Target, a calcineurin-like phosphoesterase domain-containing protein from the TACK group: MVGLKVLALSDIHRSVYMVKKALEFAAANALEVVTCSGDFQSLEAIKVLSGFKGKVFAVPGNMDGGEELEALEEAGVSLHGKVAEHGGFLFAGAGALNFKWALQAVTSQLNNIEPNKFVFITHYPPKDSKVDVAFNLAHVGSSSVREFIESYRPAVCLCGHIHEARGVDWLGETLLVNPGPLARGYAAIVDVAKRQAELIEVGTLE

Starting nanobody, numbered sequentially along the chain: DVQLQASGGGSVQAGGSLRLSCVASQNVFGIALTGWYRQVPGSQRERVALILFNYKEYAGSVEGRFTISRDNAKNSIYLQMNNLKPEDSAVYYCRALGFGEYWGQGTQVTVSS

In silico complex, binder last:
């Protein structure tokens, strides 16, 4: 079985330094794909991420605006509202900017799906999971993301947004991964075919 | 490939209005990040307005005066420019980005005092 390992990032929050550390980590561990579930808030962070020699897929977060999306699109790393193939795997993305439109655009592009080879990258976690629990124990994720996962059953859903909900969970047979904020050095290594995730730290805060 | 044709520029006195149009050779404006940019000779192009489906964003210098819109049936986007100022004088370019990058040829806007 051909596997694919991804370094999953989210919630950059202007930390160009931690993006550099994440890319050094990816190179040192021969990880050819890096993903980012959004909240860059820095054009320089996008530029640094886009310089990775392997494959980059990114979506904007809720703190990102038109400037960040434009930079992602110019760099050719935006998956926002798009479906792409890489290494025999299908990747689809819907970030927070005009989120409902992005989901509709992805849905209209989807064809026959092979569950073990489909990765969904989004900003908001699916509602009612371990990855959408806020400090007050409320579930604050997206019902639309949950419904998409139930309908299209990706092997893996990579999300972010809820910093305190860093972790992994399952929705049906879909592995849910919230790597936590890269701003604090958090990331995850995800084996897509095996539906396994390792929560890691890629560096030390300055 | 996709071709963009910009038009509607011209000369106007300060306080006046103009409406720019951009027609695409294919249906691209309904799905791509699109918008208007402007350039004064010797300067870099600056973003004026963006549209993606129903999301719109404007540069602070034009917000409240300019309105971007889209007509999918005509494969067109527009920029309605009201209360024009001399500093709005520039060549205006339309752009589509996301499924390739395409620019219109530009249309000159000149606002006199």

The site centres on acidic helical residues of the target (Glu67, Glu70, Glu73, Glu74), alongside Gly66, Leu69, strand residue Lys82, loop residues Leu97 and Asn98, and helical Trp101. The nanobody's framework Arg47 forms salt bridges with Glu67 and Glu70, and its Tyr37 hydrogen-bonds to Glu70.

All structures and effects described here are computed predictions, unverified by experiment. Each mutant is compared with the baseline, the best design so far. Replaced residues belong to the binder, and the residues they contact to the target.

## Mutant 1

In p.Ile31Leu/p.Tyr55Phe/p.Glu57Tyr/p.Leu97Phe, Ile31 (CDR1) has no steady contact beforehand. In CDR2, Tyr55 rests on target Leu97 and Asn98, and Glu57 hydrogen-bonds to the Gly66 backbone; the binder's own Leu97 (CDR3) lies against Glu73 and Glu74. Predicted affinity falls sharply. No reliable pose emerges, and no single replacement can be blamed.

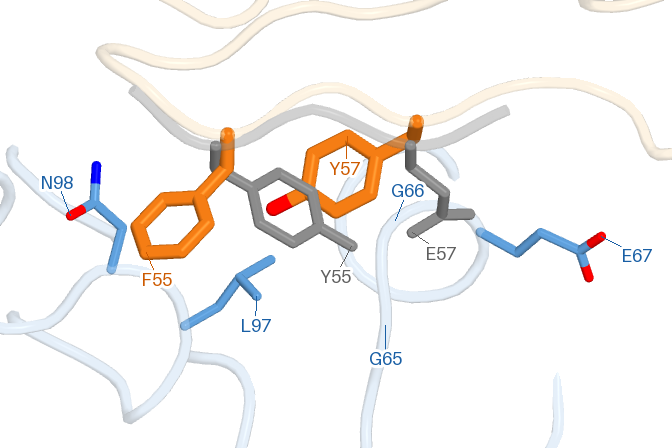
Replacements p.Tyr55Phe/p.Glu57Tyr near target Gly66, Leu97 and Asn98, with old side chains gray, new ones orange and target residues blue. Dashes in these pictures mark polar contacts in a single prediction; only those that persist from model to model count as bonds in the text.

## Mutant 2

p.Leu52Gln alters a CDR2 residue whose backbone hydrogen-bonds to Asn98. It is predicted to weaken binding greatly. The model cannot place the nanobody with confidence, which the old contact does not explain, since glutamine offers the same backbone.

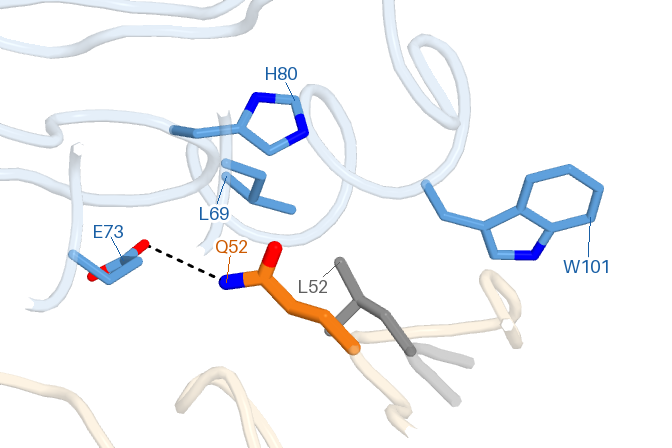
p.Leu52Gln with target Leu69, His80 and Trp101.

## Mutant 3

p.Ile31Leu moves a side-chain branch at a position without steady contact. Predicted affinity is essentially unchanged. Leu31 grazes Ala105 and Gln109, and binder Leu33 reaches Glu73, but the Leu52 backbone bond to Asn98 disappears, so gains and losses may cancel.

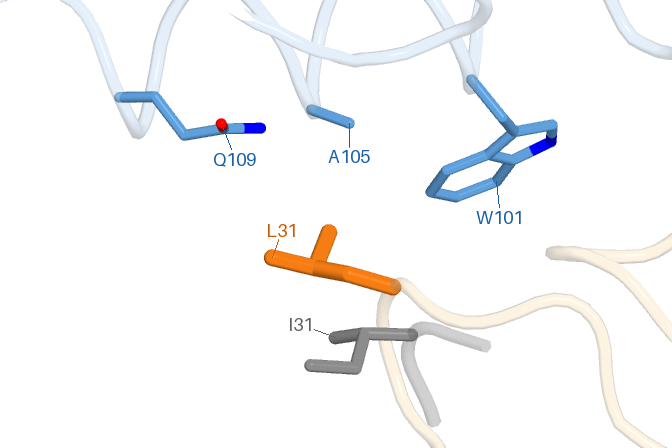
p.Ile31Leu with target Trp101, Ala105 and Gln109.

## Mutant 4

p.Leu97Tyr puts an aromatic ring where leucine meets Glu73 and Glu74. A steep fall in predicted affinity follows. With no dependable pose, the cause is uncertain, but the ring may be too bulky to lie against this helix.

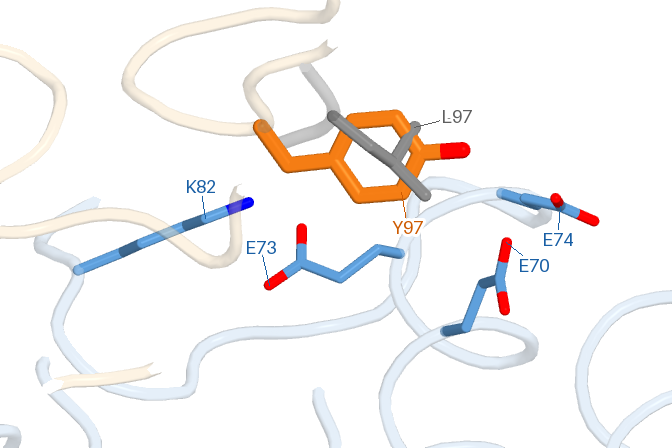
p.Leu97Tyr with target Glu70, Glu73 and Glu74.

## Mutant 5

p.Phe53Gly removes a CDR2 ring that packs against target Trp101. This is predicted to strengthen binding greatly, and the mutant becomes the baseline. Gly53 only brushes Asn98 and Trp101, while binder Leu52 now packs on Trp101. Less bulk or greater backbone freedom may let the loop settle around the tryptophan.

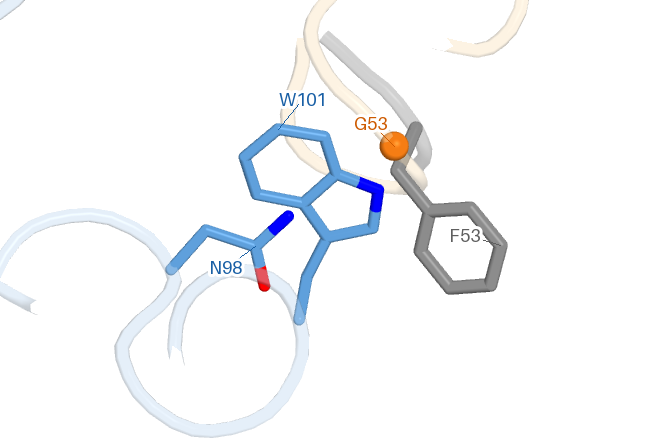
p.Phe53Gly with target Asn98 and Trp101.

## Mutant 6

Before p.Gly30Ala/p.Ile31Val/p.Leu52Gln/p.Gly98Phe, Gly30 and Ile31 skim Trp101, Leu52 contacts Asn98 and Trp101, and the Gly98 backbone (CDR3) hydrogen-bonds to Lys82. Predicted affinity falls. Ala30 still skims Trp101, Val31 packs against it, and Gln52 keeps leucine's contacts. At Gly66, binder Tyr55 gains contact as Leu50 loses it. Phe98 touches Lys82 without the hydrogen bond, a plausible cost that is not isolated here.

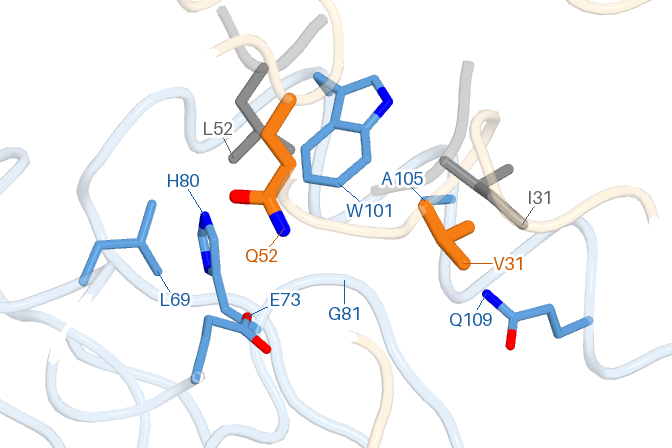
p.Ile31Val/p.Leu52Gln with target Trp101, Ala105 and Gln109.

## Mutant 7

p.Tyr55Asp replaces the ring covering target Leu97 and Asn98 with a short acid. Binding is predicted to weaken severely. No convincing pose remains; aspartate probably fails to cover the leucine and adds negative charge near an acidic surface.

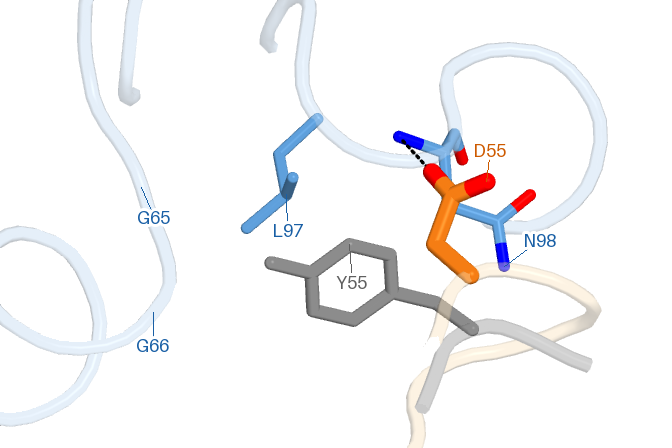
p.Tyr55Asp with target Gly66, Leu97 and Asn98.

## Mutant 8

p.Leu97Met lengthens the side chain beside Glu73 and Glu74. The replacement is predicted to weaken binding. Met97 contacts Glu70 and Glu73 but leaves Glu74, suggesting that compact, branched leucine fits better than a flexible chain.

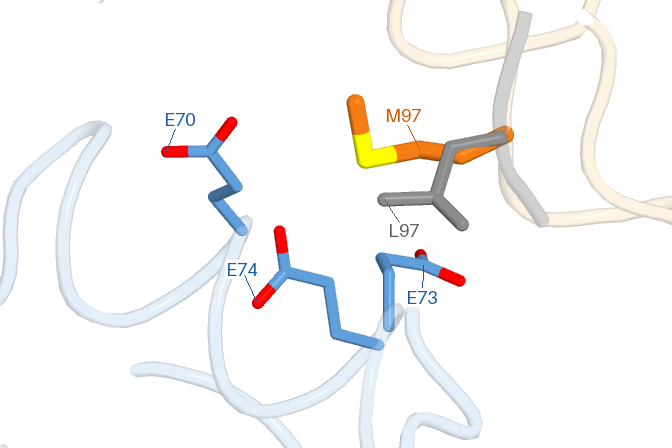
p.Leu97Met with target Glu70, Glu73 and Glu74.

## Mutant 9

p.Leu33Phe/p.Leu50Arg/p.Leu97Thr/p.Phe99Trp alters hydrophobic contacts in every CDR: Leu33 on Leu69 and Glu70, Leu50 on Gly66, Leu97 on Glu73 and Glu74, and Phe99 on Lys82. Predicted affinity drops steeply. No trustworthy pose is found; disrupted packing is plausible, but the contributions cannot be separated.

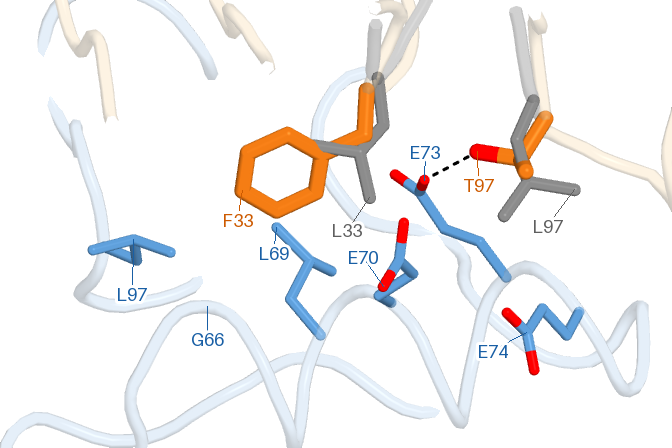
p.Leu33Phe/p.Leu97Thr with target Leu69, Glu70, Glu73 and Glu74.

## Mutant 10

In p.Leu33His/p.Leu50Phe/p.Gly53Pro/p.Tyr55Pro, the outgoing Leu33 contacts Leu69 and Glu70, Leu50 contacts Gly66, Gly53 brushes Asn98 and Trp101, and Tyr55 covers target Leu97 and Asn98. The set is predicted to weaken binding greatly. The pose becomes uncertain, perhaps because prolines constrain CDR2 or the new rings at 33 and 50 crowd the helix.

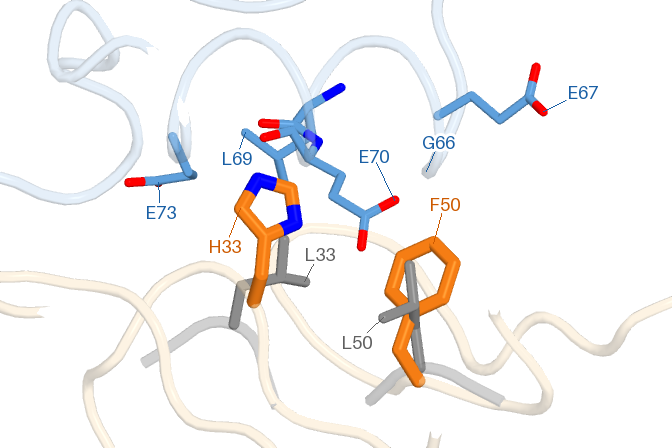
p.Leu33His/p.Leu50Phe laid onto the baseline pose, with target Gly66, Leu69 and Glu70.

## Mutant 11

Before p.Ile31Leu/p.Leu52Gln/p.Glu57Phe/p.Glu101Gln, Ile31 grazes Trp101, Leu52 contacts Asn98 and Trp101, Glu57 bonds to the Gly66 backbone, and binder Glu101 (CDR3) has no steady partner. Predicted affinity rises sharply, making this the new baseline.

Leu31 packs against Ala105 and Gln109, Gln52 preserves leucine's contacts, Phe57 lies on Gly66 and Glu67, and Gln101 hydrogen-bonds to the Glu74 backbone. Binder Leu33 reaches Glu73, while Arg47 and Leu50 pack on Glu70, the latter leaving Gly66. Removing acids near an acidic surface plausibly helps, though credit belongs to the set. Gln52, so costly in mutant 2, appears tolerated in backgrounds carrying Gly53.

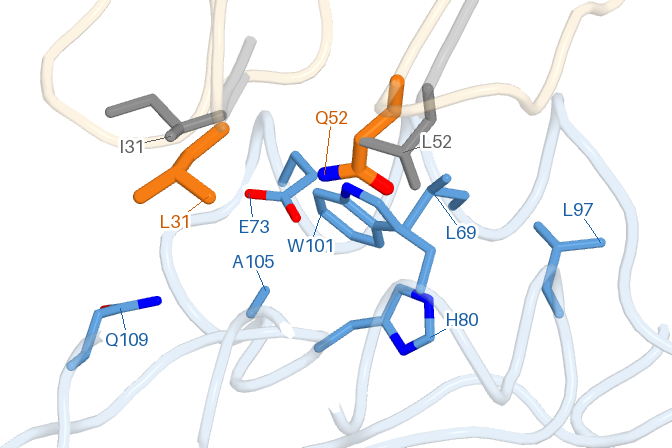
p.Ile31Leu/p.Leu52Gln with target Trp101, Ala105 and Gln109.

## Mutant 12

p.Arg95Phe replaces a CDR3 arginine that packs against Glu74 and forms a salt bridge with it. Predicted affinity falls a long way. No reliable pose survives, probably because a neutral ring cannot pair with the carboxylate.

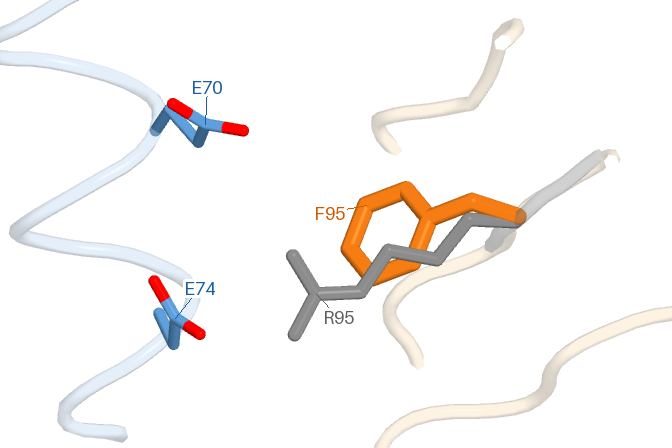
p.Arg95Phe laid onto the baseline pose, with target Glu70 and Glu74.

## Mutant 13

p.Leu31Ile/p.Leu50Val/p.Gly53Pro/p.Tyr55Phe involves Leu31 on Ala105 and Gln109, Leu50 on Glu70, and Gly53 near Asn98 and Trp101. Tyr55 by now hydrogen-bonds to the Gly66 backbone and packs on target Gly66, Leu97 and Asn98. Together the replacements are predicted to weaken binding greatly.

Ile31 merely grazes Trp101, Val50 has no steady contact, and Phe55, lacking the hydroxyl, loses Gly66. Pro53 packs on Trp101 and makes a backbone bond to Asn98, but binder Gln52 and Asn54 lose their bonds to that residue. The accumulated losses probably outweigh the gain.

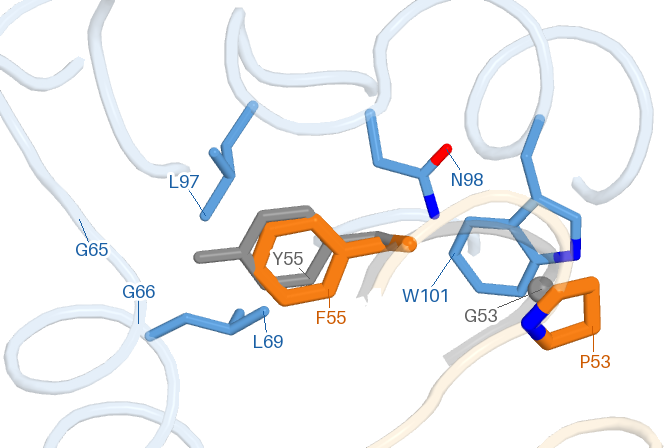
p.Gly53Pro/p.Tyr55Phe with target Gly66, Leu97, Asn98 and Trp101.

## Mutant 14

p.Phe57Ser shrinks the side chain covering Gly66 and Glu67. Predicted affinity declines. Ser57 hardly reaches Gly66, Arg47 stops packing on Glu70, and the Asn54 bond to Asn98 is lost. The ring likely fills space left open by the target glycine and steadies neighbouring contacts.

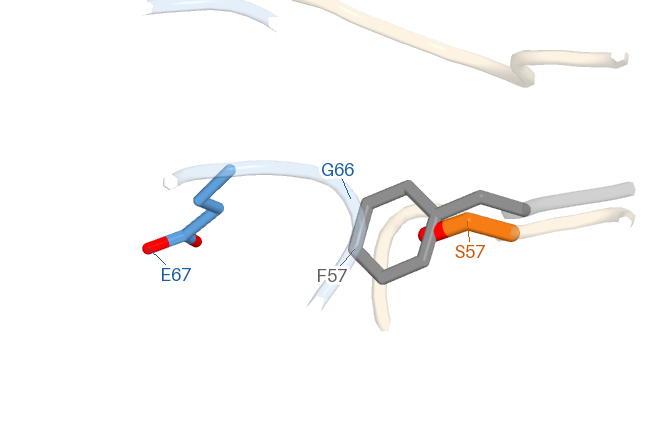
p.Phe57Ser with target Gly66 and Glu67.

## Mutant 15

p.Gly98Lys adds a basic side chain where the backbone hydrogen-bonds to Lys82. Binding is predicted to weaken. Lys98 has no steady contact, although binder Tyr55 gains one with Leu69. Repulsion from Lys82 may contribute, but Phe98 also lost the bond, suggesting that it depends on glycine's small size or flexibility.

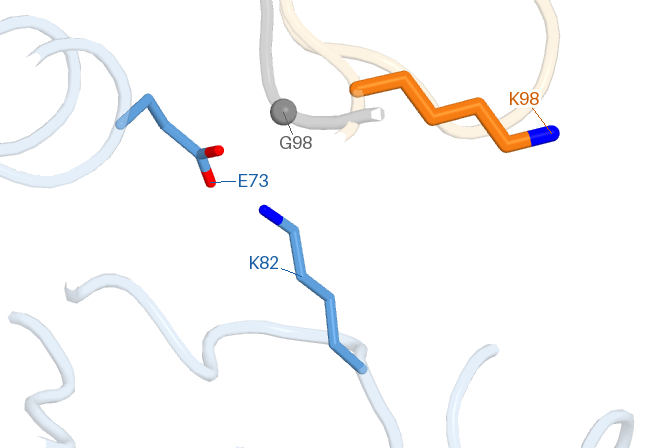
p.Gly98Lys with target Glu73 and Lys82.

## Final design and site preferences

The best design is mutant 11: DVQLQASGGGSVQAGGSLRLSCVASQNVFGLALTGWYRQVPGSQRERVALIQGNYKFYAGSVEGRFTISRDNAKNSIYLQMNNLKPEDSAVYYCRALGFGQYWGQGTQVTVSS

It carries p.Ile31Leu/p.Leu52Gln/p.Phe53Gly/p.Glu57Phe/p.Glu101Gln, with a confidently modelled interface and a predicted affinity far above that of the start.

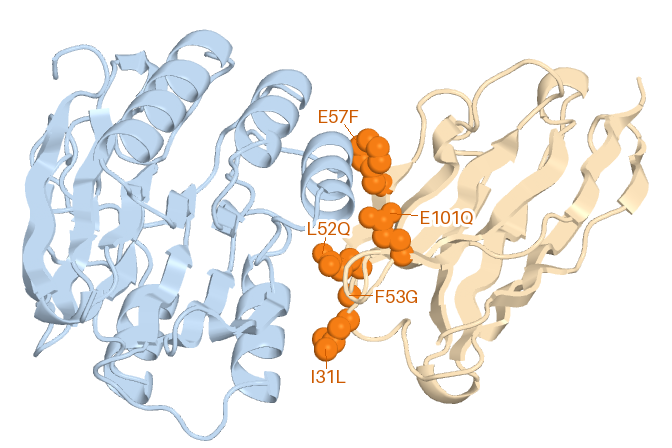
The final complex, with the target pale blue, the binder pale orange and side chains differing from the start as orange spheres.

The predictions favor meeting the target's glutamates with basic and polar partners: binder Arg47 at Glu67 and Glu70, Tyr37 at Glu70, Arg95 at Glu74, and neutral Gln101 at the Glu74 backbone. Leucines at binder positions 33, 50 and 97 pack along that helix, and Leu31 reaches Ala105 and Gln109. Of these positions, only 31, 95 and 97 are tested singly, and Leu31 alone makes little difference.

In CDR2, the predictions favor glycine at 53 beside target Trp101, hydrogen bonds from 52 and 54 to Asn98, tyrosine at 55 spanning target Gly66 and Leu97, and an aromatic ring at 57. In CDR3, Gly98 and Phe99 hold Lys82.

They disfavor phenylalanine at 53, especially alongside Gln52, as well as an acid at 55, serine at 57, loss of the arginine at 95, tyrosine or methionine at 97, and large side chains at 98. Proline in CDR2 appears only in combinations with much lower predicted affinity.